Q: What is the target, and where is the site?

A: It is a GGDEF domain-containing protein from Vibrio. The site combines a largely hydrophobic helical surface with neighboring strands and polar loops.

Q: The target sequence is: MSLNESMLSSNSHSALSGIYDPLTDLYNRNLFIQVSNALLRISIRQKMPVCIAMISLDRFDEMESSETDIVVKASANLLKQVTRDSDVLSHFDKDKFALLLYNCNHQSSKMVADRIHHQIQDHIEFHNQPVSISIGLAEFDNSLSERLENLSDQLVEDALHAMTHYH

The starting design, a 74-residue minibinder, is: DSEEQFEQMKAIKKIFEKVEDNIDKEDFGEYGAGENNEEFAKEIKKYIALTKNKIELYEETGDEEVLKKFKELF

What kind of evidence is there?

A: All structures and outcomes here are computed, not measured, with a model scoring each interface. Each design is compared with the parent sequence, the best so far.

Q: What do the binder swaps I15V+F16Y do?

A: Predicted binding is weaker. Both first-helix residues keep their target partners, Y27 and V35 for position 15, A38 and L39 for position 16. A hydroxyl may suit that nonpolar patch poorly, but neither swap is isolated.

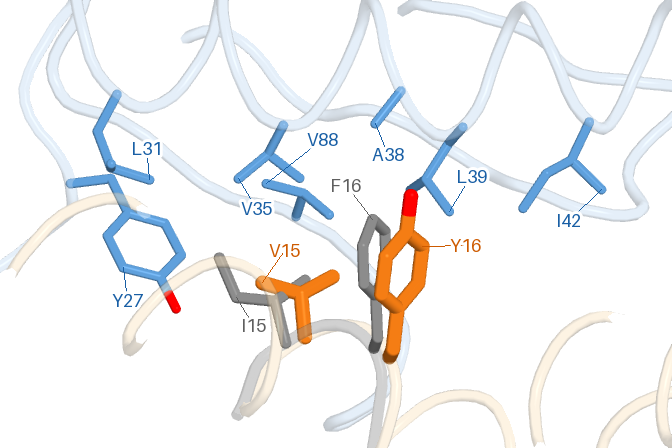
I15V+F16Y near target Y27, V35, A38 and L39, with old side chains gray, new ones orange and target residues blue. Each close-up shows one of several predicted models, with close polar atoms joined by dashes; only those that persist from model to model count as bonds in the text.

Q: And I15V+F74L?

A: This pair is predicted to be neutral, so the parent stays. Valine again reaches target Y27 and V35, which casts suspicion on F16Y in the previous design. At the binder's C-terminus, leucine loses target A38 but keeps the backbone hydrogen bond to R41.

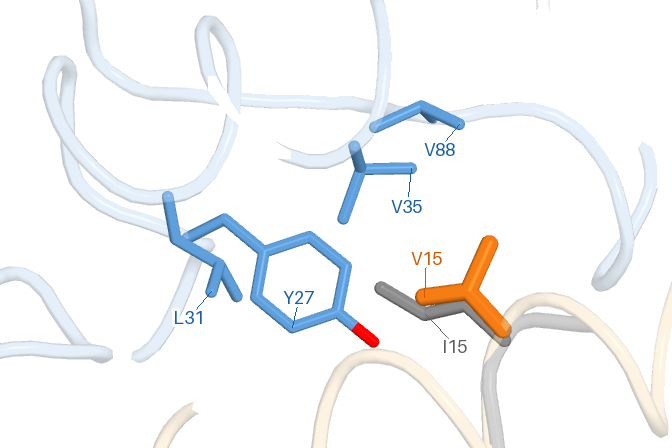
I15V with target Y27, L31, V35 and V88.

Q: How does V19L+I23V fare?

A: It ranks about level and is not kept. In the first helix, position 19 trades its contacts with target Y102 for L39 and S86, perhaps an even exchange. Position 23 only grazes Y102 beforehand and has little to lose.

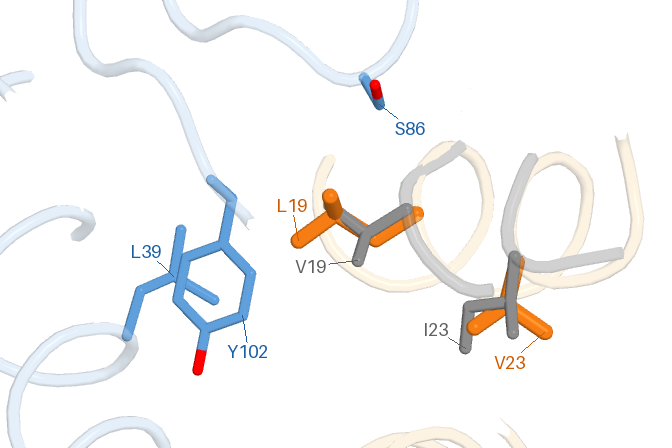
V19L+I23V with target L39, S86 and Y102.

Q: What about E4G+E43K?

A: The design is inferior by the score. Glycine gives up the first helix's contacts from position 4 to target A15 and G18. In the second helix, lysine loses target I42 and the salt bridge with R45, touching Q46 instead. A positive charge near that arginine is plausibly unfavorable, though either swap could be responsible.

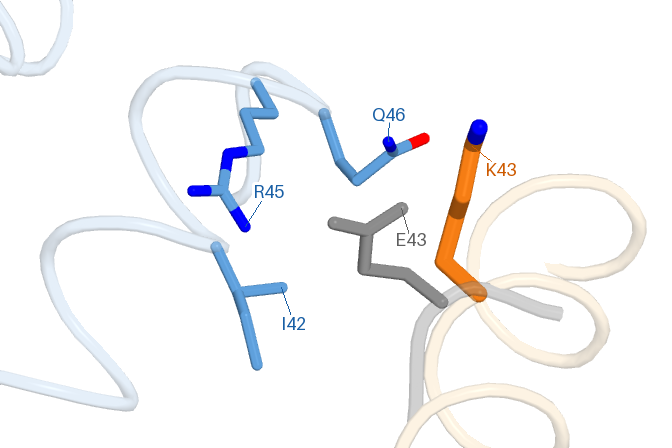
E43K with target I42, R45 and Q46.

Q: What happens with N22D+G34V?

A: Predicted binding is stronger, and this becomes the parent sequence. Where the first helix's asparagine simply rests against target S86, aspartate hydrogen-bonds to both S86 and Y102, as suits a carboxylate facing hydroxyls. The loop valine adds target P49 while retaining the backbone bond to N103. Either or both may help.

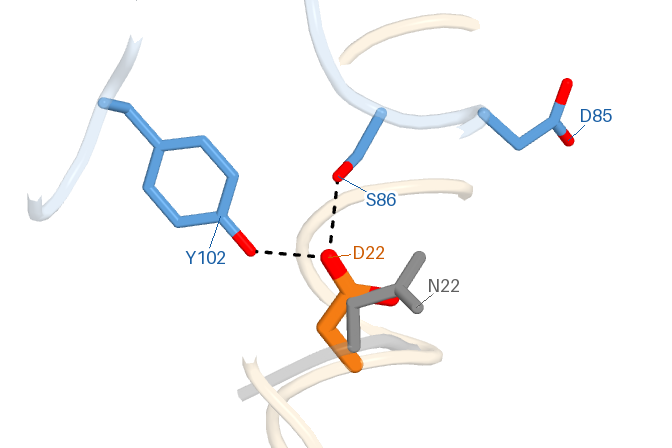
N22D with target D85, S86 and Y102.

Q: And V19I+F74L on that parent?

A: It ranks higher, and both swaps carry forward. Isoleucine holds target Y102 and adds L39, whereas the earlier leucine at 19 gains L39 but gives up Y102. L74 keeps target A38 but loses the backbone bond to R41. Better filling at 19 is a plausible cause, though unproven.

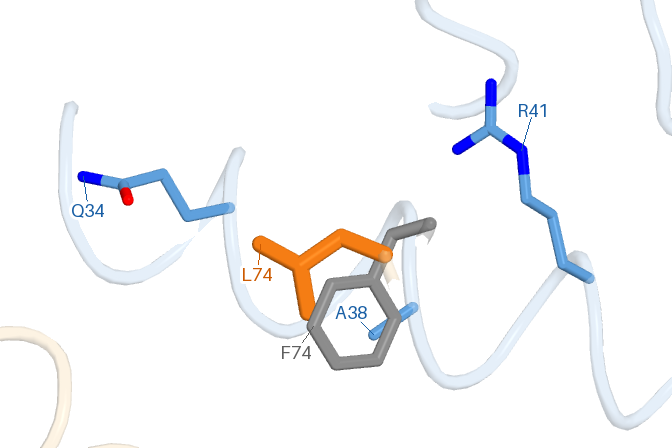
F74L with target Q34, A38 and R41.

Q: What does F28L+E59L do?

A: It is predicted to be strongly deleterious. Loop residue 28 keeps its backbone bond to target R84 but leaves Y102, and binder V34 and F40 also lose contacts. Position 59, in the second helix, has no stable target partner either way. These contacts do not settle which swap causes so large a drop.

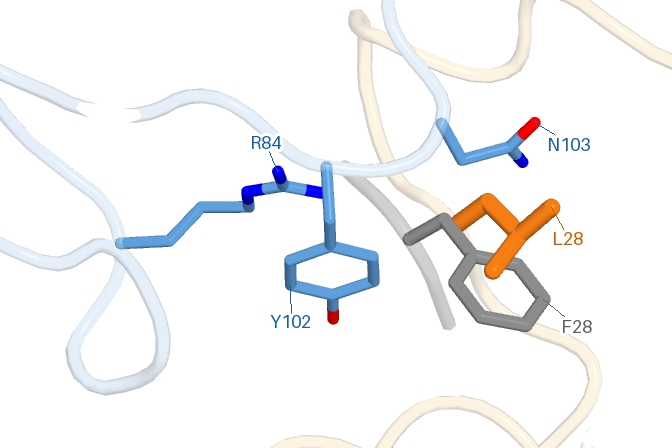
F28L with target R84, Y102 and N103.

Q: How about N37S+Y47F?

A: This design is superior by the score and becomes the parent. Y47 has by now no lasting target contact, whereas phenylalanine reaches target A38, so dropping the hydroxyl may help the ring settle on a nonpolar surface. Position 37, also in the second helix, merely loses a faint touch with target Q46. Their effects are not separated.

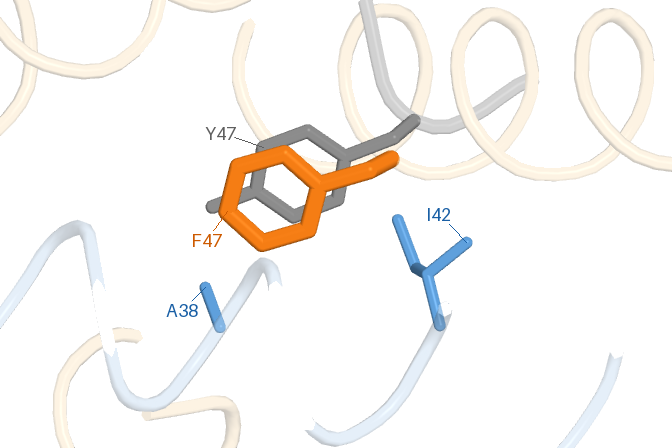
Y47F with target A38 and I42.

Q: And E38P+F70Y?

A: Predicted binding is essentially unchanged, and the parent stands. These positions, in the second and third helices, make no consistent target contact before or after.

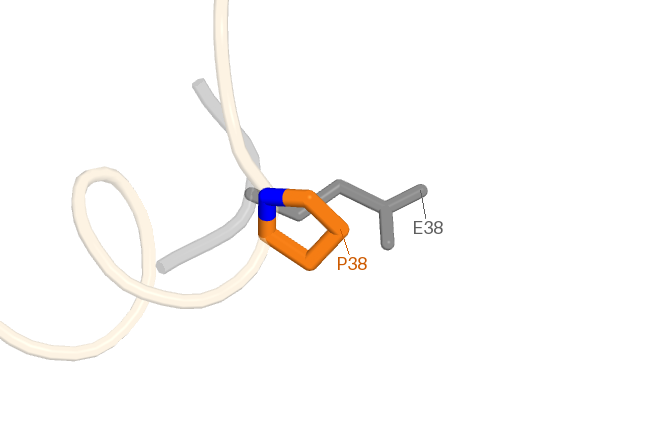
E38P, with no target residue close enough to be drawn.

Q: What comes of I12F+Y31R?

A: The pair is predicted to be neutral and is set aside. In the first helix, phenylalanine covers the same target L31, Q34 and V35 as isoleucine. In the loop, arginine replaces tyrosine's hydrogen bond to target D87 with a salt bridge and bonds to the Y102 backbone, perhaps offsetting the loss of R84 and V112.

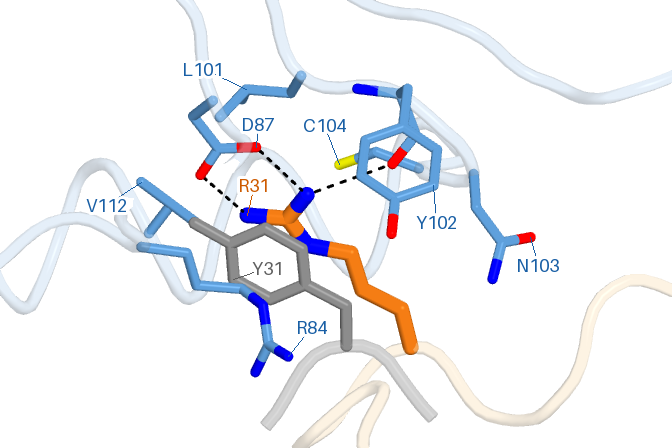
Y31R with target R84, D87, L101, Y102 and V112.

Q: What about E4T+A33Y?

A: It ranks alongside the parent, which stays. Threonine only brushes target A15 and G18, loosening glutamate's contact with G18. Loop residue 33 goes from skimming target N103 to hydrogen-bonding with it, but through the backbone, so the ring may add little.

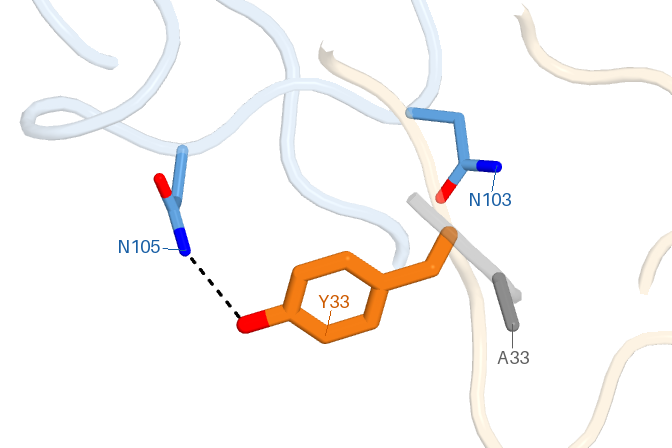
A33Y with target N103 and N105.

Q: And I12V+E43Q?

A: The design is predicted to bind far more weakly. Valine leaves target L31 and Q34 and hardly reaches V35. Glutamine keeps target I42 but loses the R45 salt bridge and Q46 hydrogen bond. Both designs that remove the charge of E43 rank lower, which suggests it matters, though each includes another swap.

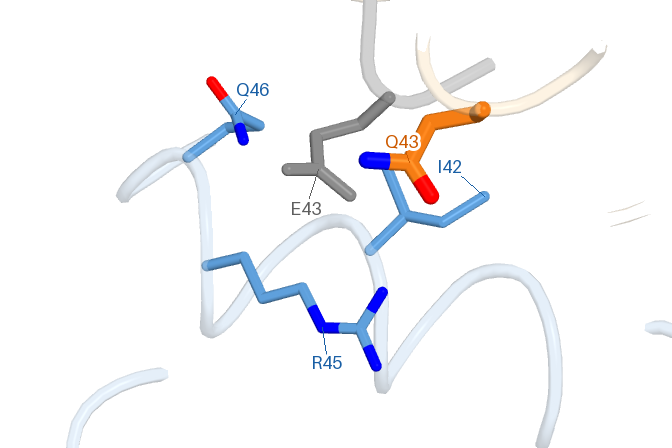
E43Q with target I42, R45 and Q46.

Q: How does I15K+L74R do?

A: It ranks much lower, and the model cannot place the binder with confidence, so new contacts are unknown. In the parent, I15 lies against target Y27 and V35, while L74 touches Q34 and bonds to R41 through its backbone. Burying a lysine, or bringing an arginine near R41, could each be costly.

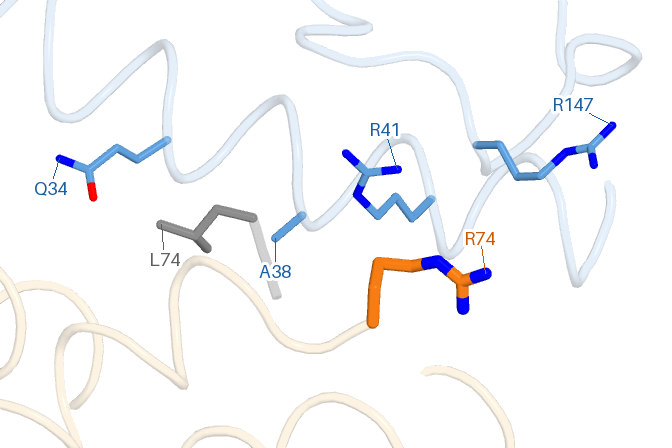
L74R, laid onto the earlier design's pose, with target Q34, A38, R41 and R147.

Q: What about F16I+Y31F?

A: The score barely moves, so neither is adopted. Isoleucine retains target L39 but not A38. Phenylalanine loses the hydrogen bond to target D87, yet keeps R84 and V112 and adds N103, C104 and S108. That bond therefore looks replaceable.

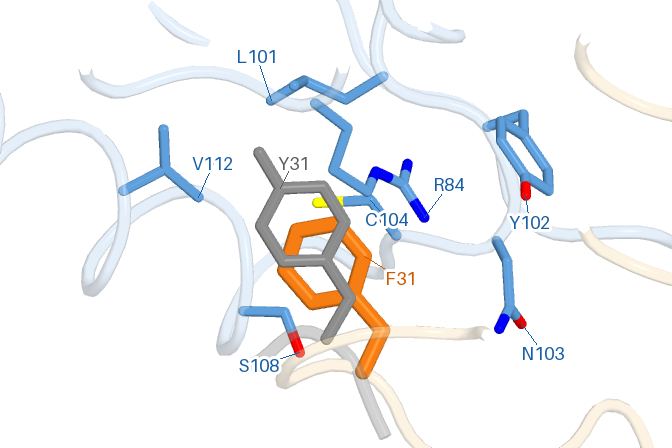
Y31F with target R84, N103, C104, S108 and V112.

Q: And F28V+F40V?

A: This pair is predicted to be neutral, leaving the parent in place. V28 lets go of target R84 and Y102. In the second helix, V40 keeps target M48 and trades I42 and Y102 for Q46. A new salt bridge from binder D22 to target R84 may compensate. Losing the F28 ring thus seems insufficient to explain the F28L+E59L result.

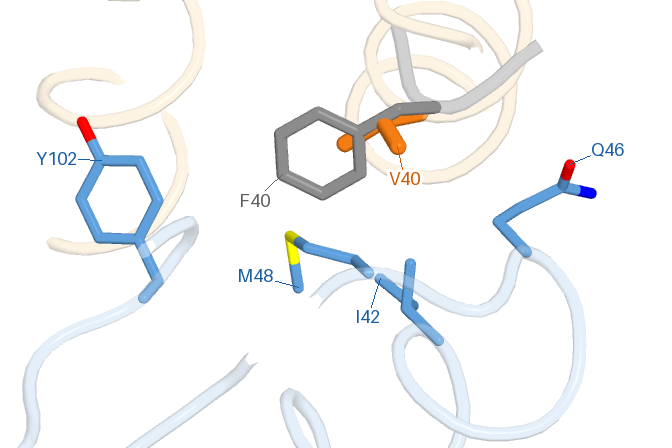
F40V with target I42, Q46, M48 and Y102.

Q: Which design is best overall?

A: The one carrying V19I+N22D+G34V+N37S+Y47F+F74L ranks far above the start, with a confidently predicted interface. Its sequence is: DSEEQFEQMKAIKKIFEKIEDDIDKEDFGEYGAVENSEEFAKEIKKFIALTKNKIELYEETGDEEVLKKFKELL

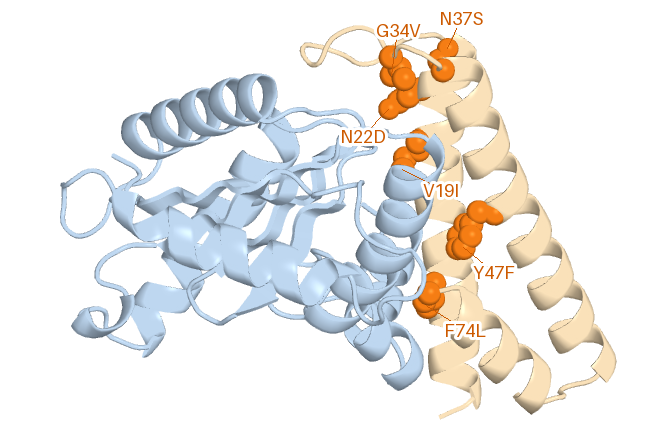
The final complex, target pale blue and binder pale orange, with side chains that differ from the start as orange spheres.

Q: What does this target want from a binder?

A: The predictions favor nonpolar side chains at binder positions 12, 15, 16 and 19, covering target Y27, L31, V35, A38, L39 and Y102. Position 12 accepts isoleucine or phenylalanine, 15 isoleucine or valine, and 16 phenylalanine or isoleucine. The best design has isoleucine at 19 and phenylalanine at 47, the latter against target A38.

Around that core, they favor aspartate at binder 22 for target S86 and Y102, and glutamate at 43 for target R45 and Q46. Binder 31 can be aromatic or arginine beside target D87, while 28 and 40 tolerate valine together.

The changes to avoid, going by the predictions, are removing the negative charge at 43, shrinking 12, tyrosine at 16, positive charges at 15 and 74, and the F28L+E59L combination. Since all swaps come in pairs, each single-position lesson remains an inference.